# Fitting a Nanobody to a Mixed Patch on a DUF4174 Protein

How does one small binding surface satisfy acids, a lysine, an exposed tryptophan, and a greasy strip of methionine and proline, all side by side? That is the problem posed by this site on a DUF4174 domain-containing protein from Gammaproteobacteria. The binder is a nanobody. Every structure and every effect on binding described here is computed, not measured at the bench.

Target sequence: MRKFLLASLFSTLIGAGSAGAATLDDLQWDYRVIAVFTPTDTAGEQAAGELSNTVGIAGRDIAWFVASPDAMHSNLSQPIERSSITALHDTGGFQAVLVGKDGGVKARQSESLDIKAFFDEIDSMPMRQQEMQQQ

Starting nanobody: EVQLVESGGGLVQAGGSLRLSCAASGFDVSKYSTYWYRQAPGKEREWVAAISTKGNTKYADSVKGRFTISRDNSKNTVYLQMNSLKPEDTAVYYCNVDISEDPTRARDYWGQGTQVTVSS

Computed backbone of the complex, before any changes:
Amino acid sequence: MRKFLLASLFSTLIGAGSAGAATLDDLQWDYRVIAVFTPTDTAGEQAAGELSNTVGIAGRDIAWFVASPDAMHSNLSQPIERSSITALHDTGGFQAVLVGKDGGVKARQSESLDIKAFFDEIDSMPMRQQEMQQQ
Amino acid sequence: EVQLVESGGGLVQAGGSLRLSCAASGFDVSKYSTYWYRQAPGKEREWVAAISTKGNTKYADSVKGRFTISRDNSKNTVYLQMNSLKPEDTAVYYCNVDISEDPTRARDYWGQGTQVTVSS
Repeated sequence: MRKFLLASLFSTLIGAGSAGAATLDDLQWDYRVIAVFTPTDTAGEQAAGELSNTVGIAGRDIAWFVASPDAMHSNLSQPIERSSITALHDTGGFQAVLVGKDGGVKARQSESLDIKAFFDEIDSMPMRQQEMQQQ
Repeated sequence: EVQLVESGGGLVQAGGSLRLSCAASGFDVSKYSTYWYRQAPGKEREWVAAISTKGNTKYADSVKGRFTISRDNSKNTVYLQMNSLKPEDTAVYYCNVDISEDPTRARDYWGQGTQVTVSS
């Protein structure tokens, strides 16, 4: 399987070269974040596949990351420092975390990824409601 | 009970200044982001400014450089300093906070608003 080629397809094109790697703080006010932490690489690949196949991610300005023991998957081509993402993980097992555009954690899921529940959370926010009115 | 109370609105000449206050009770204002919105008659509500838990601020382009949001944690209060006011700043100004991690509370809270009127 050439799944490592899929990881290299996430290689950077964007690019203000900077001395340090970008962090989640660099996404503030531009993106909402969904971060998923899985105990196995296989579960990580499943979660990344689910996120990749979900309509509505781009329309909500979501950057997503799936961190498993040996891999990181994302819809962003710009590399984000793993430690800034894993700082969101406050348990020893599976967790999914929703971060608002203001950088605040808005919701956590402890058993499985439910993307629709995160969308419902986002769509209830006043800033998101204003965005939808302007579309 | 969570409450937000705006004050400091009024009538002011163009070019003048006002400072709005958003006094919070029932929660610690430093633990959540606070937003200012405004609504002019016949228009949609629009975002004006925000301050995050870390103190990072963001402004709508229409007010950038003229308005400053700040927080005083000891008074549990968020402020909006409005300088160089223009007639187009005339609106009701609302503060808003999102307390989404507590399922026993409403997702977001709004104050009742304070009227700002800028005369030409």

Residues are numbered sequentially along each chain, not by an antibody scheme.

In the starting model, the binder's CDR1 residues S33 and Y35 hydrogen-bond to the target's D102, and Y35 also packs on M127. In CDR2, K54 forms a salt bridge with D25, N56 hydrogen-bonds to Q28, and A50 and K58 lie against W29. In CDR3, D98 pairs with K106, S100 hydrogen-bonds to K106's backbone, R107 pairs with E121, and D108 touches P126. This is the first working design.

## S100T and R107E

What happens when CDR3 gets a slightly larger hydroxyl residue at 100 and a reversed charge at 107?

Result: The mutant is less likely to bind, by the model, so the working design stays. T100 still touches K106 but loses the hydrogen bond to its backbone. E107 has no steady contact, where R107 had paired with E121. Placing an acid near the target's acid probably hurts, though the two edits are not separated.

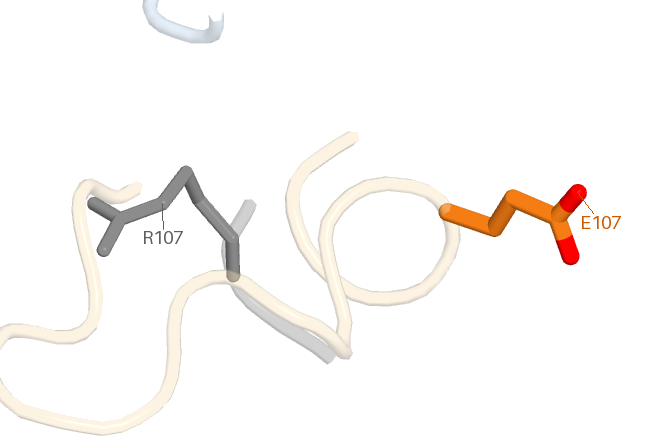
Close-up of R107E, with the old binder laid onto the new pose: old side chain gray, new one orange, and no target residue (blue in these views) close enough to be drawn. Dashes in these pictures mark polar contacts in a single prediction; the discussion ignores those that don't recur across predictions.

## S52L and S100N

S52 sits in CDR2, just within reach of the target's Q28 and D102. Can leucine serve there, with asparagine at 100?

Result: This mutant comes out far behind in the prediction and is dropped. The model finds no trustworthy placement for either new side chain, so the contacts cannot say why. Leucine, being nonpolar, may simply suit the neighborhood of D102 poorly.

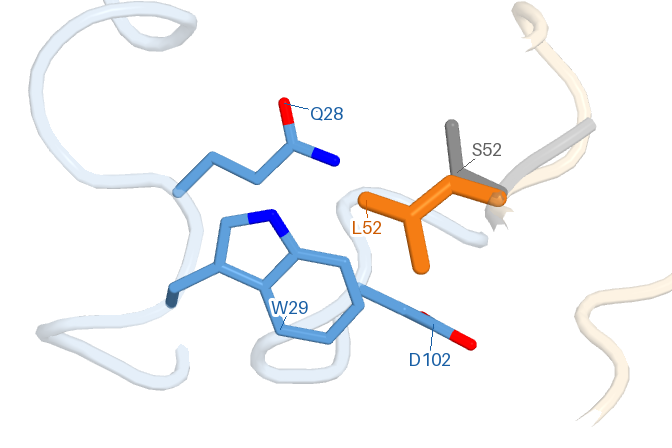
Close-up of S52L, laid onto the earlier design's pose, near the target's Q28, W29 and D102.

## Y35I, A50Y and N56T

Here CDR1 loses an aromatic ring, while CDR2 gains one at 50 and trades an amide for a hydroxyl at 56. Does the site accept the exchange?

Result: It is expected to be a much weaker binder, and the working design is unchanged. Y35 had bonded to D102 and packed on M127, A50 had rested on W29, and N56 had held Q28. The new pose is too uncertain to read. One likely cost is that isoleucine cannot hydrogen-bond to D102.

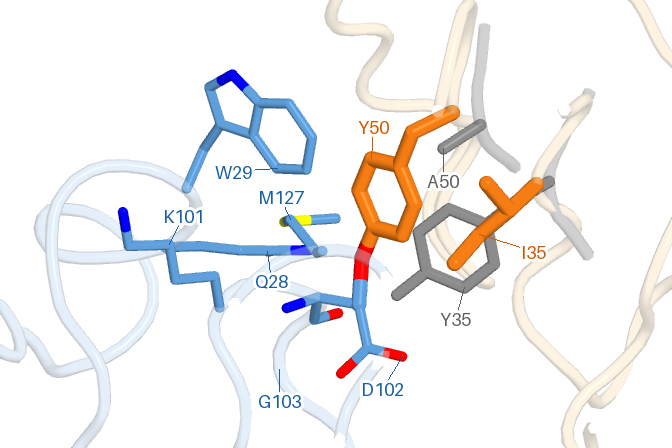
Close-up of A50Y and Y35I, with the target's Q28, W29, K101, D102, G103 and M127.

## Y35G and R107K

What if position 35 has no side chain at all, while 107 keeps its positive charge in a different form?

Result: The mutant falls far behind in the prediction and is not kept. Again the modelled pose is unreliable. Since lysine could still pair with E121, the missing tyrosine is the more natural suspect, but this pair of edits cannot prove it.

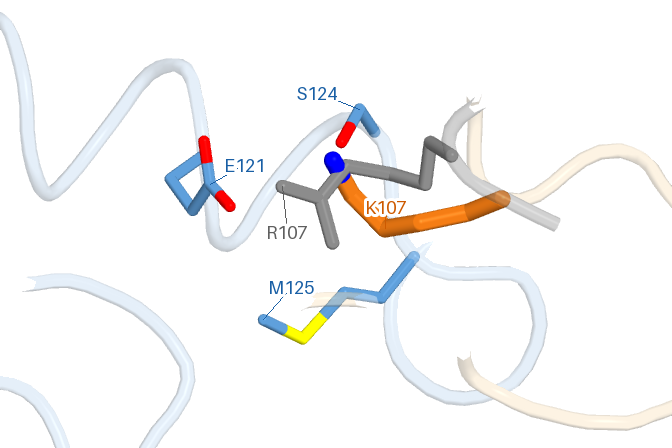
Close-up of R107K, laid onto the earlier design's pose, with the target's E121, S124 and M125.

## Y35P and D108E

Can proline stand in for the CDR1 tyrosine while the acid at 108, beside the target's P126, grows longer?

Result: By the model, this mutant is far less likely to bind, and the working design remains as it was. No dependable contacts emerge for either residue. Proline lacks both the hydroxyl and the aromatic ring that Y35 offers D102 and M127, a plausible reason for the drop.

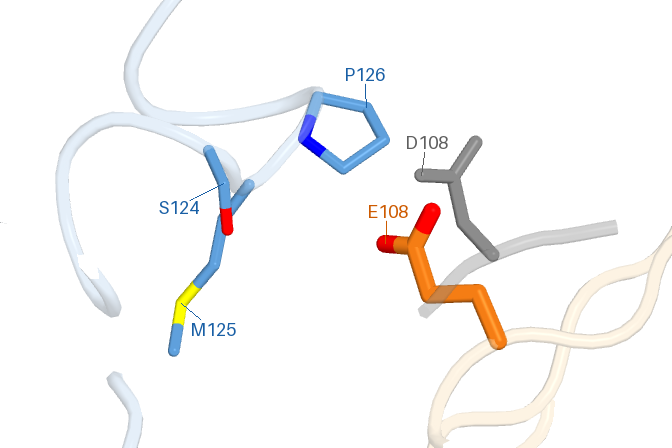
Close-up of D108E, with the target's S124, M125 and P126.

## S33A, D98E and D108A

How much do the hydroxyl at 33, the length of the acid at 98 and the charge at 108 matter?

Result: Predicted binding is about the same, and the working design stays. A33 loses the hydrogen bond to D102 but still packs on it. E98 keeps the salt bridge with K106 and adds contact with M125, though it also sits near the like-charged D102. A108 still touches P126. Elsewhere, E101 leaves V105 and R107 leaves E121, while A106's backbone bonds to E121. Gains and losses may roughly cancel.

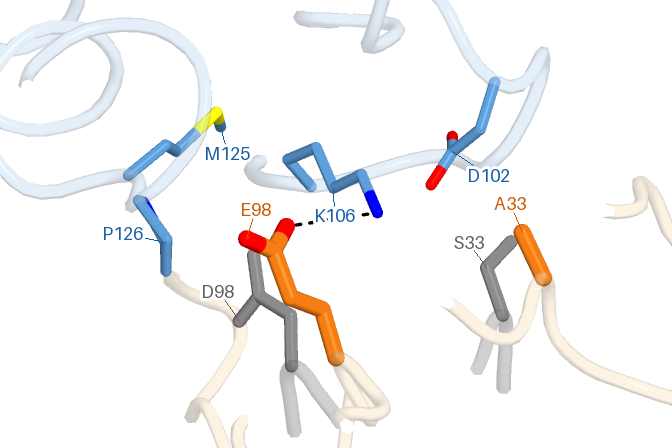
Close-up of D98E and S33A, with the target's D102, K106, M125 and P126.

## S52N and D108V

What does a larger polar side chain do at 52, paired with a nonpolar one at 108?

Result: The mutant is expected to be a stronger binder and becomes the working design. S52 had hardly met the target; N52 packs on W29 and D102 and hydrogen-bonds to D102's backbone. V108 keeps the contact with P126. Asparagine probably suits this spot because it combines reach with polarity, but the edits share the credit.

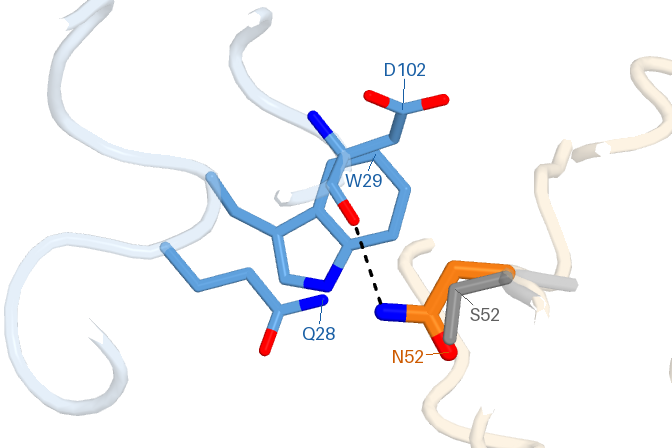
Close-up of S52N, with the target's Q28, W29 and D102.

## K54S, N56H and R107N

Two positive charges go, at 54 and 107, and 56 gains a ring. Can neutral polar groups do the same work?

Result: This one comes out behind in the prediction and is set aside. S54 loses the salt bridge with D25, and N107 loses the one with E121. H56 gives up Q28 to bond to and pack on W29. Removing the positive charge beside D25 is a likely cost, although three edits are mixed here.

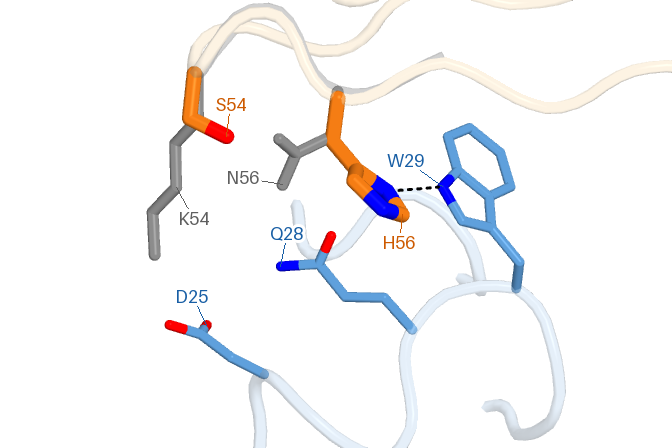
Close-up of N56H and K54S, with the target's D25, Q28 and W29.

## T57L, S100I and E101V

Would a greasier CDR2 edge and CDR3 tip grip better?

Result: The model makes this mutant far less likely to bind, so nothing carries forward. L57 brushes W29 just as T57 did. I100 reaches V105 as well as K106, but V101 loses E101's contact with both, and R107's salt bridge with E121 goes. Y35 now packs on D102, and A106 bonds backbone to backbone with K106. These mixed changes do not explain so large a drop.

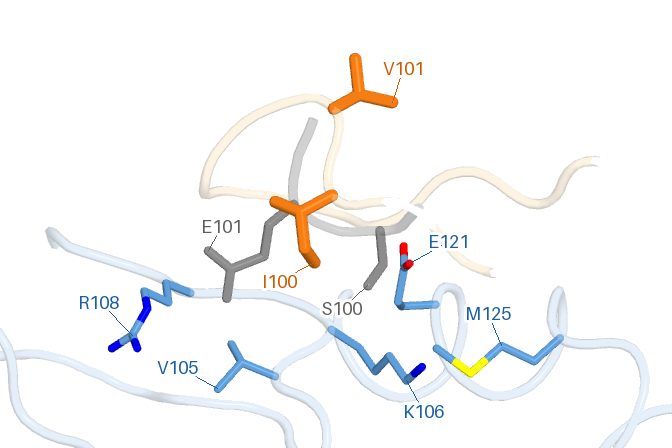
Close-up of S100I and E101V, with the target's V105, K106, R108, E121 and M125.

## N52V, N56R and S100A

Does 52 need its amide, or only its bulk? Arginine at 56 and alanine at 100 are tested alongside.

Result: A much weaker binder is expected, and the working design holds. V52 still packs on W29 and D102 but lacks the hydrogen bond to D102's backbone. R56 keeps its bond to Q28, and A100 nearly loses K106. R107 also loses E121, while Y35 gains packing on D102 and A106's backbone bonds to E121. The lost polar group at 52 is a reasonable suspect, not an isolated cause.

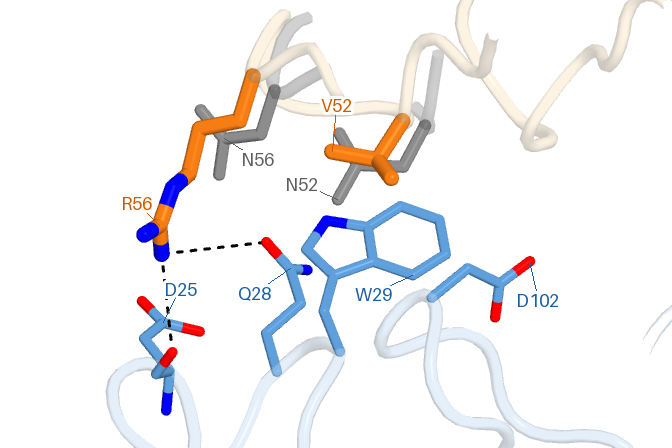
Close-up of N52V and N56R, with the target's D25, Q28, W29 and D102.

## N56F and K58T

N56 bonds to Q28, and K58 lies along W29. What if the first becomes aromatic and the second shorter?

Result: The mutant lands far behind in the prediction and is rejected. The model cannot settle on a pose, so the new contacts are unknown. Phenylalanine's side chain cannot hydrogen-bond to Q28, which may be part of the trouble.

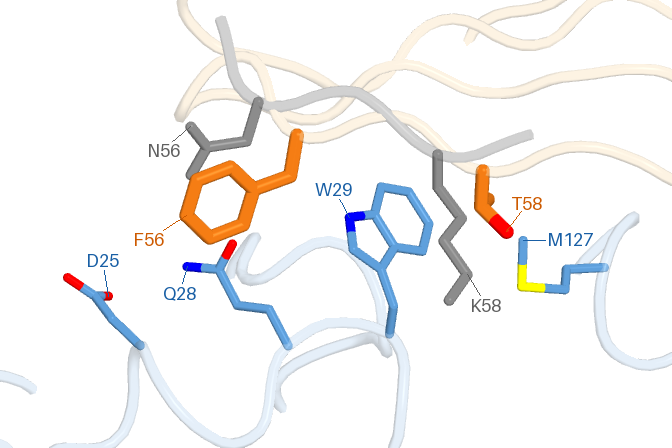
Close-up of N56F and K58T, with the target's D25, Q28, W29 and M127.

## S33A, S100V and V108S

Can CDR1 and the tip of CDR3 give up hydroxyls while 108 gains one?

Result: There is no real change in predicted binding, and the working design stands. A33 still packs on D102 without the hydrogen bond, V100 still packs on K106, and S108 only grazes P126. R107 loses E121, but A106's backbone bonds to E121, P103 bonds backbone to backbone with the target's R108, and Y35 packs on D102. New contacts may offset the lost ones.

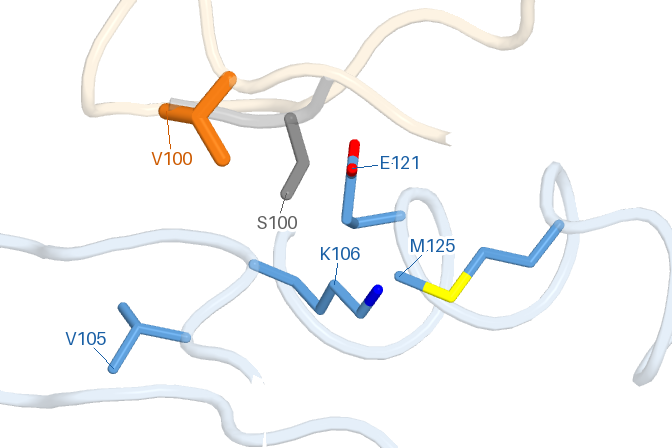
Close-up of S100V, with the target's V105, K106, E121 and M125.

## T53F and N56S

T53 has no steady partner. What can an aromatic ring do there, next to a smaller polar residue at 56?

Result: The mutant comes out ahead in the prediction and is the new working design. F53 packs on G103 and G104, and S56 hydrogen-bonds to both Q28 and W29. A broad nonpolar ring probably finds room over glycines, which have no side chains. The edits were made together, so neither earns sole credit.

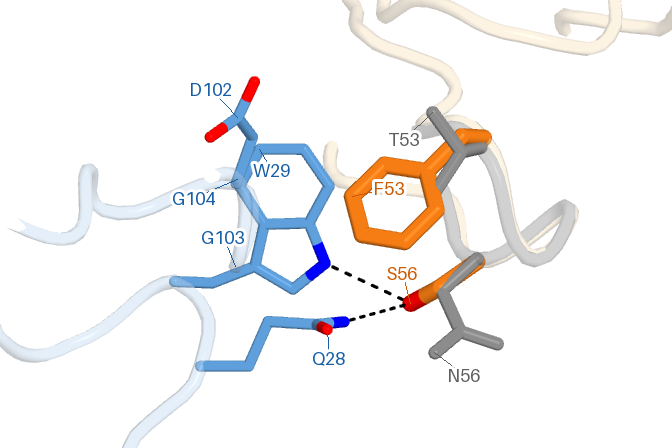
Close-up of N56S and T53F, with the target's Q28, W29, D102, G103 and G104.

## Y35G, S56D and V108A

How does the improved CDR2 cope without the tyrosine, with an acid at 56 and a smaller residue at 108?

Result: Predicted binding is far weaker, and the mutant is discarded. G35 loses both D102 and M127, D56 keeps Q28 but not W29, and A108 slips mostly away from P126. D98 gains packing on K106. Losing the whole tyrosine side chain is probably costly, though it did not change alone.

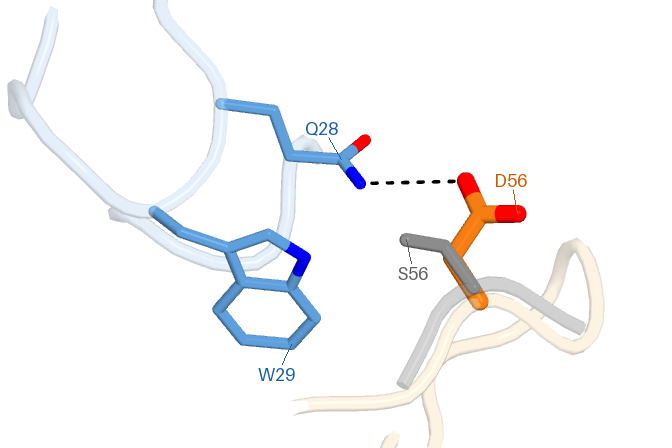
Close-up of S56D, with the target's Q28 and W29.

## S33N and S56F

Is there room for an amide at 33 and a ring at 56?

Result: Far less likely to bind, by the model; the working design is kept. S33 had bonded to D102, and S56 to Q28 and W29, but the mutant's own contacts cannot be read with confidence. Both replacements are bulkier, so crowding is possible.

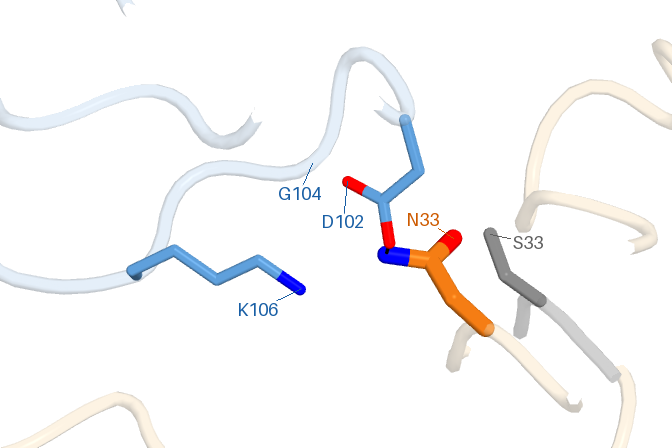
Close-up of S33N, with the target's D102, G104 and K106.

## S33A, D98L and A106L

What if CDR3 swaps its salt bridge to K106 for leucines at 98 and 106, with alanine at 33?

Result: This mutant is expected to be a stronger binder and replaces the working design. L98 packs on M125 and P126, and L106 on K106 and M125. A33 keeps only its packing on D102, which Y35 now also touches, and S100 hydrogen-bonds to K106's backbone. F53 leaves G104, and R107 leaves E121. Leucines probably suit the nonpolar M125 and P126, but the three edits are not separated.

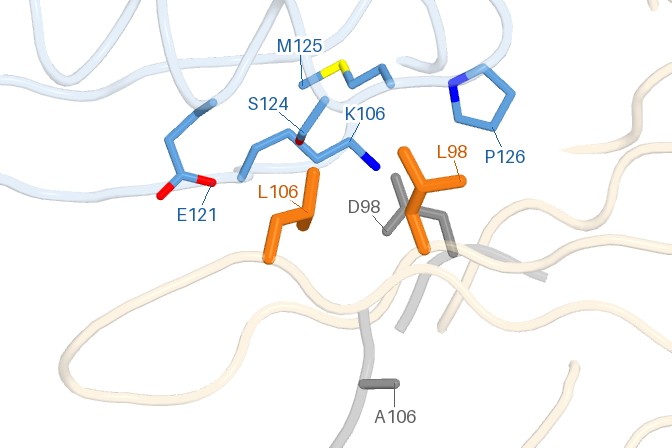
Close-up of D98L and A106L, with the target's K106, E121, S124, M125 and P126.

## The final design

The last working design is the overall best, and it is predicted to bind far better than the start. It carries S33A, S52N, T53F, N56S, D98L, A106L and D108V.

Final nanobody: EVQLVESGGGLVQAGGSLRLSCAASGFDVSKYATYWYRQAPGKEREWVAAINFKGSTKYADSVKGRFTISRDNSKNTVYLQMNSLKPEDTAVYYCNVLISEDPTRLRVYWGQGTQVTVSS

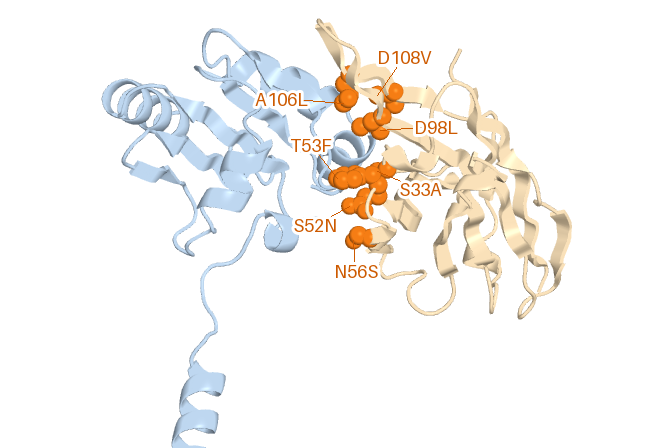
The whole final complex, target pale blue and binder pale orange, with side chains that differ from the start as orange spheres.

## What this target wants from a binder

The predictions favor a polar CDR2 with one aromatic addition. Position 52 wants asparagine near D102 and W29; leucine and valine there came only in much weaker mutants. Position 56 wants a small polar residue, serine or asparagine, for Q28, and phenylalanine is best avoided. K54 should stay to pair with D25, A50 and K58 to line W29, and F53 to cover G103.

In CDR1, Y35 looks central: every mutant that replaced it fell far behind, though always with other edits. Alanine is tolerated at 33.

In CDR3, the predictions favor leucine at 98 and 106 and valine at 108, against M125 and P126. Serine at 100 remains the safe choice beside K106. The R107 to E121 salt bridge seems dispensable, since the best design lacks it, but an acid at 107 is a poor bet. Because most edits came in groups, these are leanings to test one at a time, not settled rules.